Mutating a minibinder against UPF0251 protein A8806_10217

The target is UPF0251 protein A8806_10217 from Clostridia, and the binder is a 63-residue minibinder. All structures and binding effects described here are computed, not measured.

Target sequence: MPRPQKCRCICSRPKVKGFTPVGHESGETVIIGYDEYEAVRLLDYVKLTQEQCAKKMNISRPTVTRIYEEVRQKIADAMVNGKEIRIEGGDVIVCEAMKPECVNEVHCCHRQK

Starting design: SKPRDGTQTFKVIGEKGNVAAILTLTAKGPRFSWELRVIEEKNREHYEAFAETMFLVFERLNQ

Modelled complex:
Amino acid sequence: MPRPQKCRCICSRPKVKGFTPVGHESGETVIIGYDEYEAVRLLDYVKLTQEQCAKKMNISRPTVTRIYEEVRQKIADAMVNGKEIRIEGGDVIVCEAMKPECVNEVHCCHRQK
Amino acid sequence: SKPRDGTQTFKVIGEKGNVAAILTLTAKGPRFSWELRVIEEKNREHYEAFAETMFLVFERLNQ
């Protein structure tokens, strides 16, 4: 009976695998987890509060704060230093609804039996 | 933050390893802009959300 340890819910798997600078490449790669990308998307793009983001992702607010600070630093490092970004990994569960994006956040898998 | 006039170009890589879009970020003095040239139309909305997310980080770096 497998039970994932502390799932972080994301609305959908991103359709982007990577983000590669042109012309100023260092050859280094920064890895951003699916959970890290989801956090920055919800906070910066969707403009949720950290409390709202924590609720949607089924994680604590302090965890959101830590993830958000870390992912912004990773993205900044890649942009400043010409590093490739790859989006992969993270301990996540996709809470897909009827639409490809975060159409129905109340359908988080951890809130349903 | 430090002002950086200039343009940075990025390849947005889709699920198949393809170049799905080209993102151009521009900083000129206090002005920041972005332009996304979508190549794979199927997932346009995903690439647009990603591009705006990256732009917001870029904007903060230059403020």
């Amino acid at each position: 009976m497998p039970r994932p340890q502390k799932c972080r819910c994301i609305c959908s798997r991103p359709k982007v695998k990577g983000f590669t600078p042109v012309g100023h490449e260092s050859g280094e790669t920064v890895i951003i987890g699916y959970d890290e990308y989801e956090a920055v998307r919800l906070l910066d793009y969707v403009k949720l509060t950290q409390e709202q983001c924590a609720k949607k992702m089924n994680i604590s607010r302090p965890t959101v704060t830590r993830i958000y600070e870390e992912v912004r630093q990773k993205i900044a490092d890649a942009m400043v230093n010409g590093k490739e970004i790859r989006i992969e990994g993270g301990d996540v569960i996709v809470c897909e609804a009827m639409k490809p994006e975060c159409v129905n956040e109340v359908h988080c898998c951890h809130r349903q039996k | 933050s430090k002002p950086r006039d200039g343009t940075q170009t990025f390849k947005v890589i889709g699920e198949k390893g393809n170049v799905a879009a080209i993102l151009t970020l521009t900083a000129k003095g206090p002005r920041f802009s972005w332009e996304l040239r979508v190549i794979e139309e199927k997932n346009r909305e995903h690439y647009e959300a990603f591009a705006e997310t990256m732009f917001l980080v870029f904007e903060r770096l230059n403020q």

The binder's first strand runs along a target strand, with binder T9, K11 and I13 making backbone hydrogen bonds to the target stretch from K17 to V22. Binder F10, V12 and L23 gather around target F19, and E15, in the loop after the first strand, forms a salt bridge with target K15.

The binder's helix lays F50, T53, M54, V57, F58 and L61 across a largely hydrophobic target surface that includes F19, Y37, V40, I75 and M79. Binder R60 lies near the oppositely charged target residues D44 and R72. Each candidate is made from, and compared with, the current lead, which at first is this design.

1. I13D is predicted to weaken binding. This strand position keeps its backbone bonds to target K17 and G18, and the aspartate adds a hydrogen bond to target T20. However, it also brings a negative charge near target E84, and binder Q8 and E15 lose hydrogen bonds to the target backbone. Repulsion plausibly outweighs the new bond, and I13 stays.

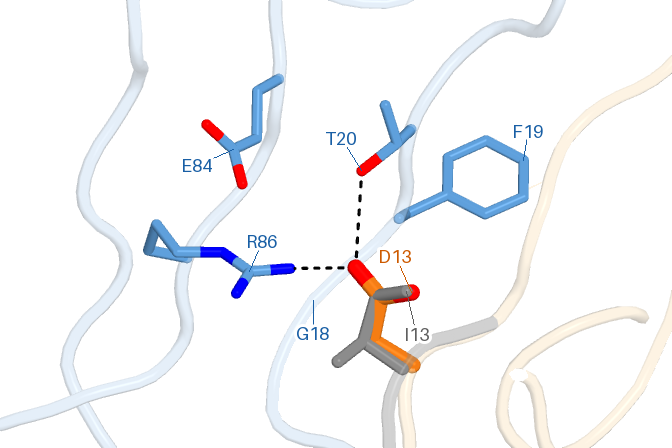
I13D near target G18, T20 and E84, with the old side chain in gray, the new one in orange and target residues in blue. Throughout, dashed lines are the polar contacts of just the one model drawn; only those that persist from model to model count as bonds in the text.

2. With F10L, K11S and M54Y, the candidate is a poorer predicted binder. L10 touches target P21 but no longer F19 or T20, while S11 keeps its backbone bond and loses the lysine's packing. In the helix, Y54 trades target F19 for I85. Thinner coverage of F19 may be the cause, though no mutation can be singled out. None is kept.

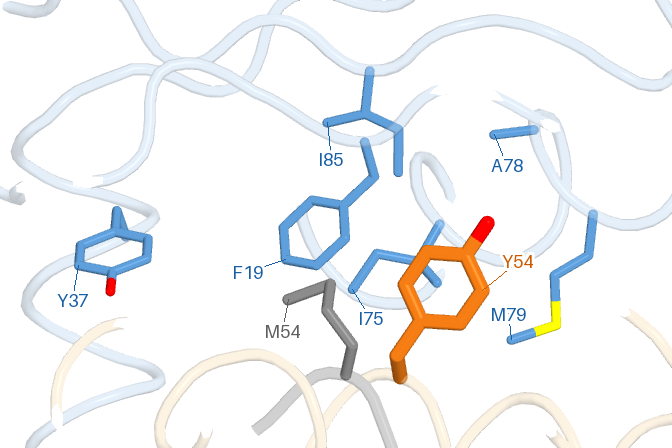
M54Y among target F19, I75, M79 and I85.

3. F58L leaves predicted binding about the same. Leucine rests against target M79 as phenylalanine does, with some contacts around target F19 lost and others gained nearby. This helix position appears not to need an aromatic ring, but the current lead keeps F58.

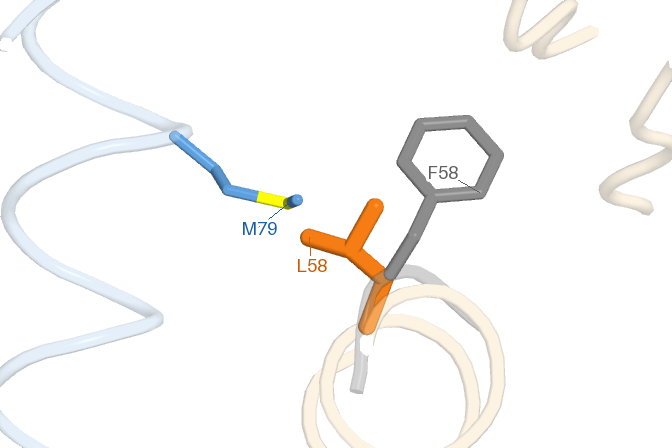
F58L beside target M79.

4. The candidate carrying T9F, V57F and F58M is expected to be a weaker binder. F9 and M58 preserve the contacts with target V22 and M79, respectively. F57 reaches beyond target I75 to V40, D44, Y68 and R72, while binder M54 loses touch with target F19 and M79. The larger ring may disturb its neighbor's fit, so wider contact need not mean better packing. The set is dropped.

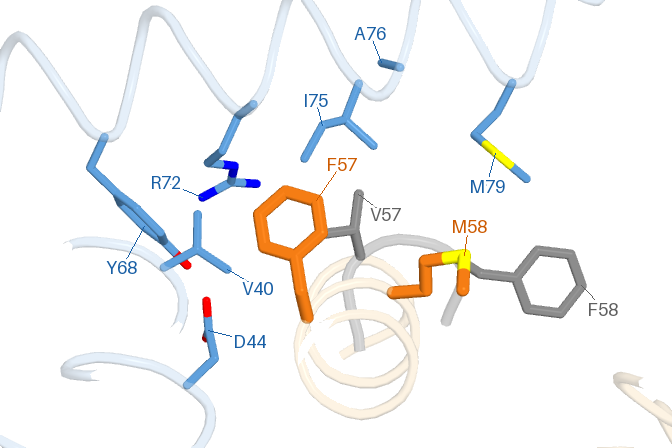
V57F and F58M facing target V40, D44, Y68, R72, I75 and M79.

5. E45D makes no appreciable difference to predicted binding. Neither acid holds a lasting contact with the target from this helix position, which probably explains why shortening the side chain matters little. The current lead is unchanged.

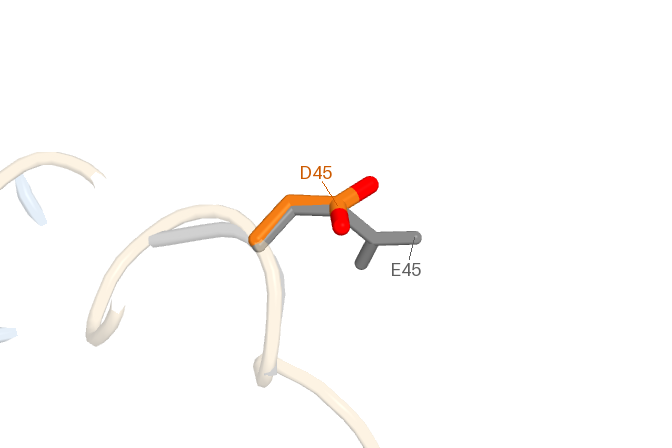
E45D, with no target residue close enough to be drawn.

6. Together, F10H, I13L and Y47G are predicted to weaken binding greatly. The candidate cannot be placed reliably on the target, so its contacts are unknown. In the current lead, F10 covers target F19, T20 and P21, I13 lies on target G18, and Y47 meets target K15 and V16. A more polar ring at 10 and a helix-destabilizing glycine at 47 could both contribute. All are discarded.

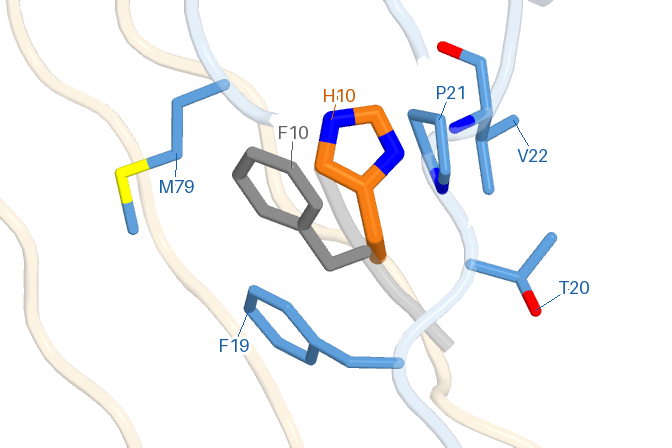
F10H laid onto the current lead's pose, near target F19, T20 and P21.

7. The R60K candidate is predicted to bind more tightly. Arginine at this helix position forms a salt bridge with target D44 but also presses against the positively charged target R72, whereas lysine settles against neither. Relief of repulsion may outweigh the lost salt bridge, although the contacts alone cannot establish that. This candidate becomes the current lead.

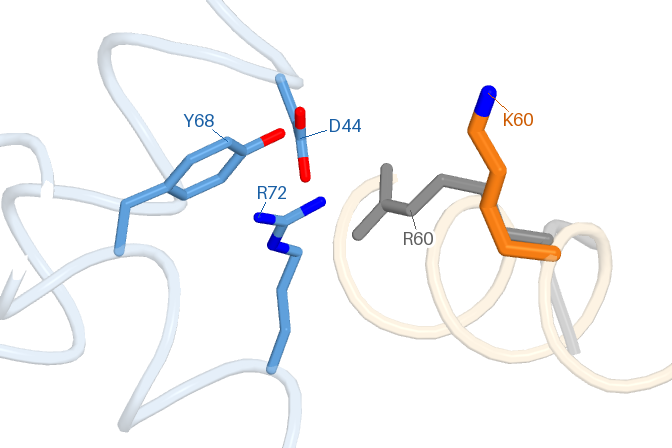
R60K near target D44, Y68 and R72.

8. Combining R4P, I13V and E15G gives a much poorer predicted binder. Loop position 4 loses a marginal contact with target M79, and V13 keeps the isoleucine's interactions. G15 retains the backbone bond to target K15 but has no side chain for the salt bridge or packing. That loss, perhaps with greater loop flexibility, is a plausible cause, though it is not isolated. The current lead stands.

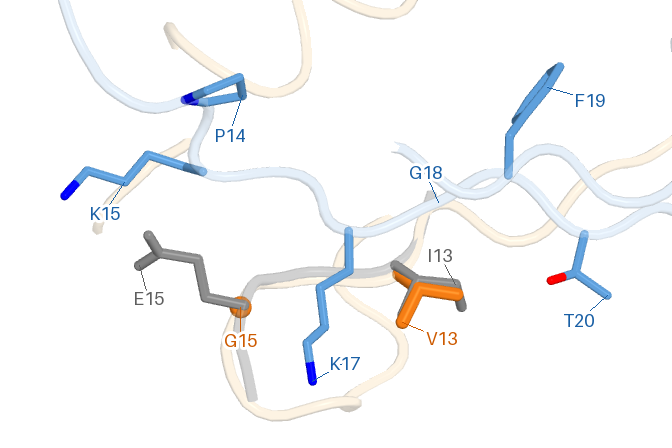
I13V and E15G along target K15, K17, G18 and T20.

9. T9P yields a candidate predicted to bind more weakly. Position 9 still packs and shares a backbone bond with target V22, but binder Q8 moves its hydrogen bond from the backbone of target M79 to that of V22. Proline lacks an amide hydrogen and restricts the backbone, so it may distort this end of the strand. T9 is retained.

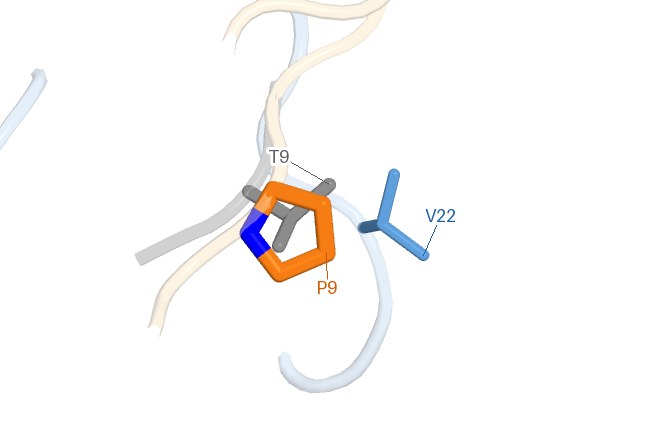
T9P beside target V22.

10. I13L on its own makes a poorer predicted binder. The backbone bonds to target K17 and G18 and the packing against G18 all persist, so the contacts do not explain the result. One possibility is that isoleucine, which branches next to the backbone, suits a strand better than leucine. The mutation is not kept.

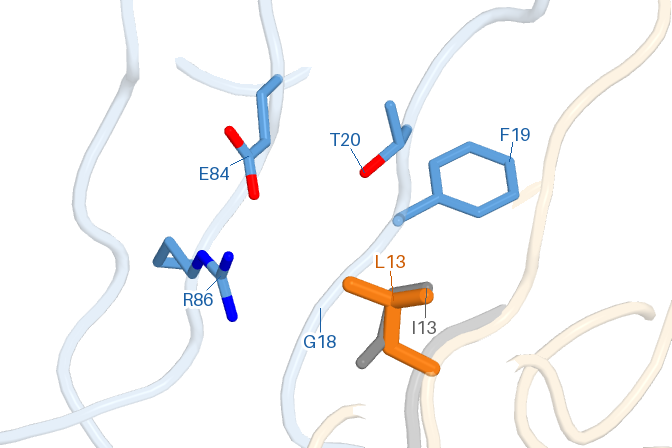
I13L near target G18, F19 and T20.

11. A51S, T53S and K60R together are predicted to strengthen binding. In the helix, S53 keeps the threonine's contact with target V40 and adds a hydrogen bond to target D44, while S51 grazes target F19, which alanine does not. R60 returns near the like charge of target R72, without its earlier salt bridge. Elsewhere, binder F10 gains target M79, and binder V12 loses target V16. The bond to D44 may contribute, but the serines are not tested separately. This candidate becomes the current lead.

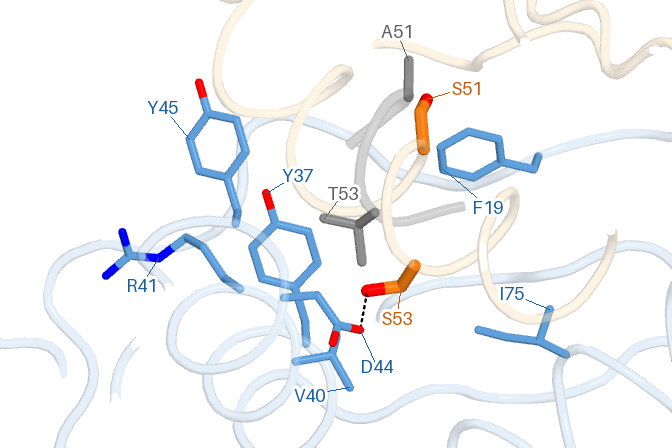
T53S and A51S with target F19, Y37, V40 and D44.

12. With G14W, L23I and L61Y, binding is predicted to weaken. W14 lies against target K15 and V16, where glycine makes only glancing contact with that loop, and binder E15 loses its salt bridge to K15. I23 still meets target F19. Y61 keeps target V80 but gives up A76 and M79. Crowding at the loop or a poorer fit at the helix end could be responsible, and the set is left behind.

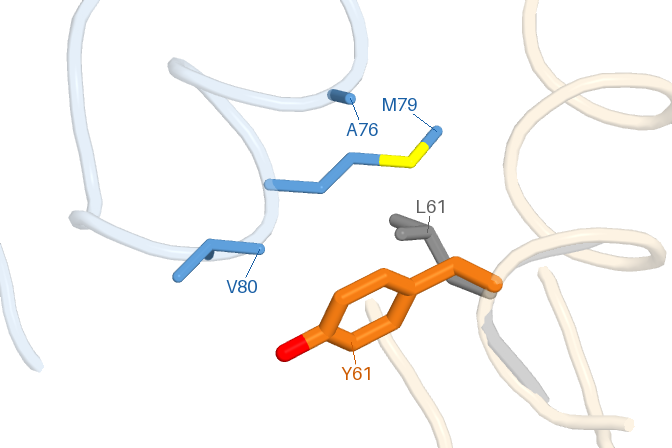
L61Y near target A76, M79 and V80.

13. V12S, E15D and S53H produce what is expected to be a far weaker binder. No dependable bound arrangement emerges, leaving only the old contacts to reason from. Serine would put a polar group where V12 meets target F19, and histidine may be too bulky for the place S53 occupies by target V40 and D44. D15 shortens the partner of target K15. None is carried forward.

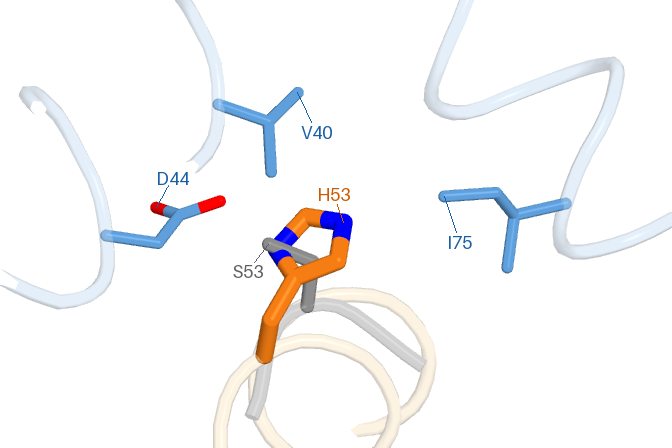
S53H with target V40, D44 and I75.

14. L25K is predicted to weaken binding sharply. Leucine on the second strand only brushes target M79, and lysine makes no lasting target contact. Farther away, binder H46 loses its packing with target P14 and its hydrogen bond to target K15. So large an effect suggests that L25 supports the binder's hydrophobic core, where a charge would be costly. The leucine stays.

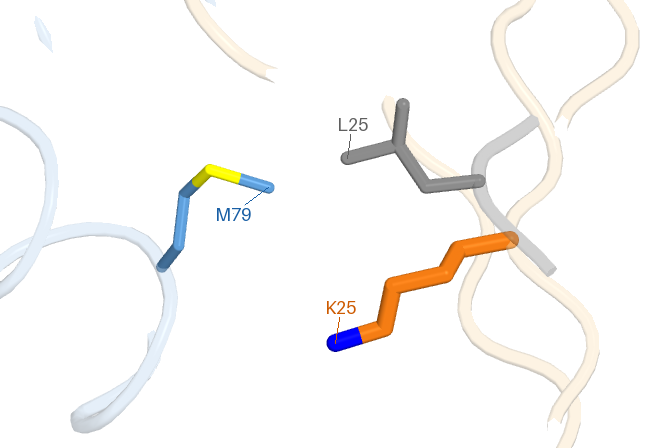
L25K near target M79.

15. The F10Y candidate is predicted to bind about as tightly as the current lead. Tyrosine preserves the packing with target F19, T20 and P21, though not with M79. The aromatic ring seems to do most of the work, with the hydroxyl offering no net benefit, so F10 remains.

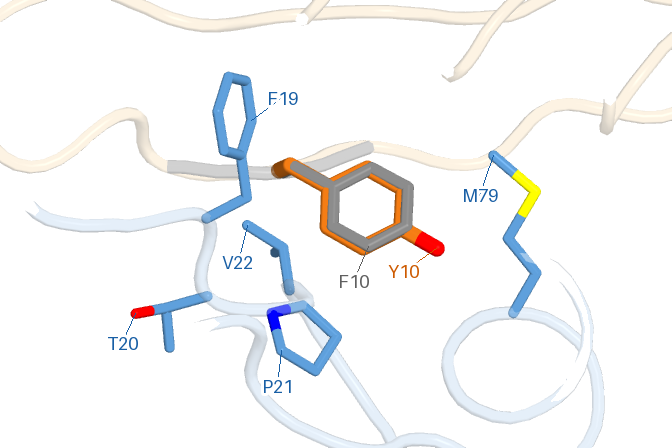
F10Y among target F19, T20, P21 and M79.

16. A candidate with I13V, A49M and F50R is a much poorer predicted binder. V13 keeps its backbone bonds, and M49 touches target R41 and Y45 as alanine does. F50 nestles among target F19, I32, Y37, V40, I75, I85 and I87, whereas R50 meets target P14, V16 and Y37 and sits near the positive R41. The whole binder shifts. Losing the ring from this hydrophobic pocket is the likeliest cause, though the other mutations may contribute. The set is rejected.

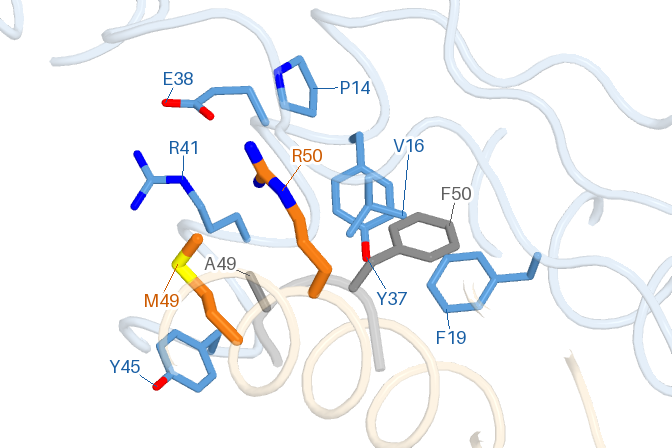
F50R and A49M near target P14, V16, F19, Y37, R41 and Y45.

17. After S51W, the design is predicted to bind far more weakly. Serine only skims target F19, while tryptophan lies against both F19 and M79. Meanwhile, binder Q8 and F10 lose their contacts with target M79. The large ring probably wedges into space that is already well filled, and S51 is kept.

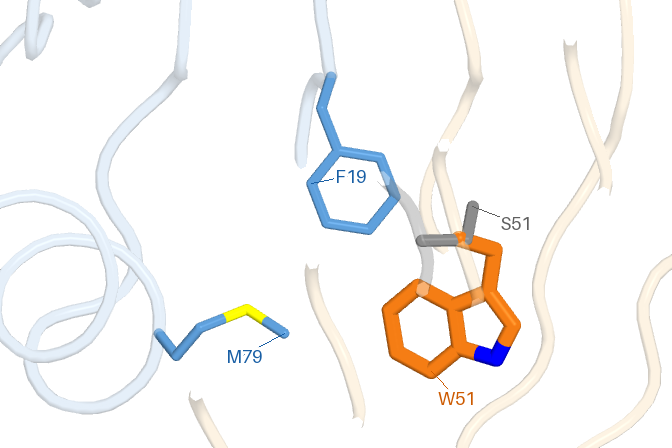
S51W beside target F19 and M79.

18. E15D alone has little effect on predicted binding. The shorter acid maintains the salt bridge and packing with target K15 and adds a backbone bond to it. Either acid appears to serve, which points to V12S or S53H as the likelier trouble in candidate 13. The current lead keeps E15.

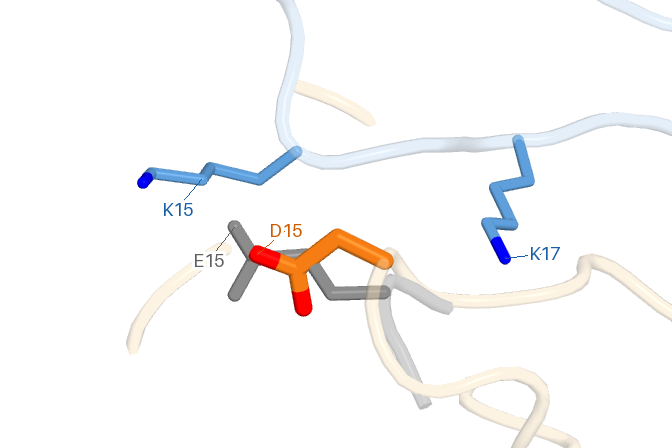
E15D near target K15 and K17.

The best design overall is candidate 11: SKPRDGTQTFKVIGEKGNVAAILTLTAKGPRFSWELRVIEEKNREHYEAFSESMFLVFERLNQ

It is predicted to bind far more tightly than the starting design, and its interface is modelled with confidence. Because position 60 returns to arginine, it differs from the start only by A51S and T53S.

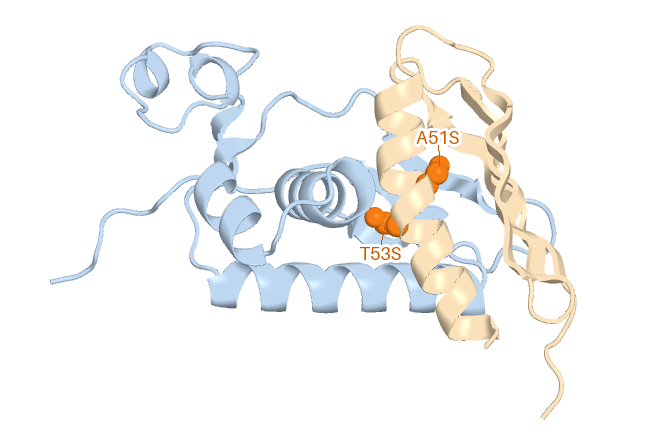
The whole final complex, with the target in pale blue, the binder in pale orange and the changed side chains, S51 and S53, as orange spheres.

Against this target, the predictions favor a regular strand that pairs with target K17 to V22 through binder positions 9, 11 and 13. Threonine is preferred to proline at 9, and isoleucine to leucine or aspartate at 13. Phenylalanine or tyrosine at binder position 10 covers target F19 to P21, and either acidic residue at 15 pairs with target K15.

On the binder's helix, the predictions favor F50 in the hydrophobic pocket, with M54, V57 and L61 over the target surface from I75 to V80, although mutations at these positions come only in combinations. Position 58 accepts phenylalanine or leucine. The small serines at 51 and 53 are favored as a pair, with S53 bonding to target D44. Lysine is preferred at 60 in the starting design but is untested alongside those serines.

The models argue against charged side chains at binder positions 25 and 50, an acid near target E84, and added bulk at 51 and probably at 53 and 57. Larger side chains that reach more of the target often do so at the expense of contacts their neighbors already make.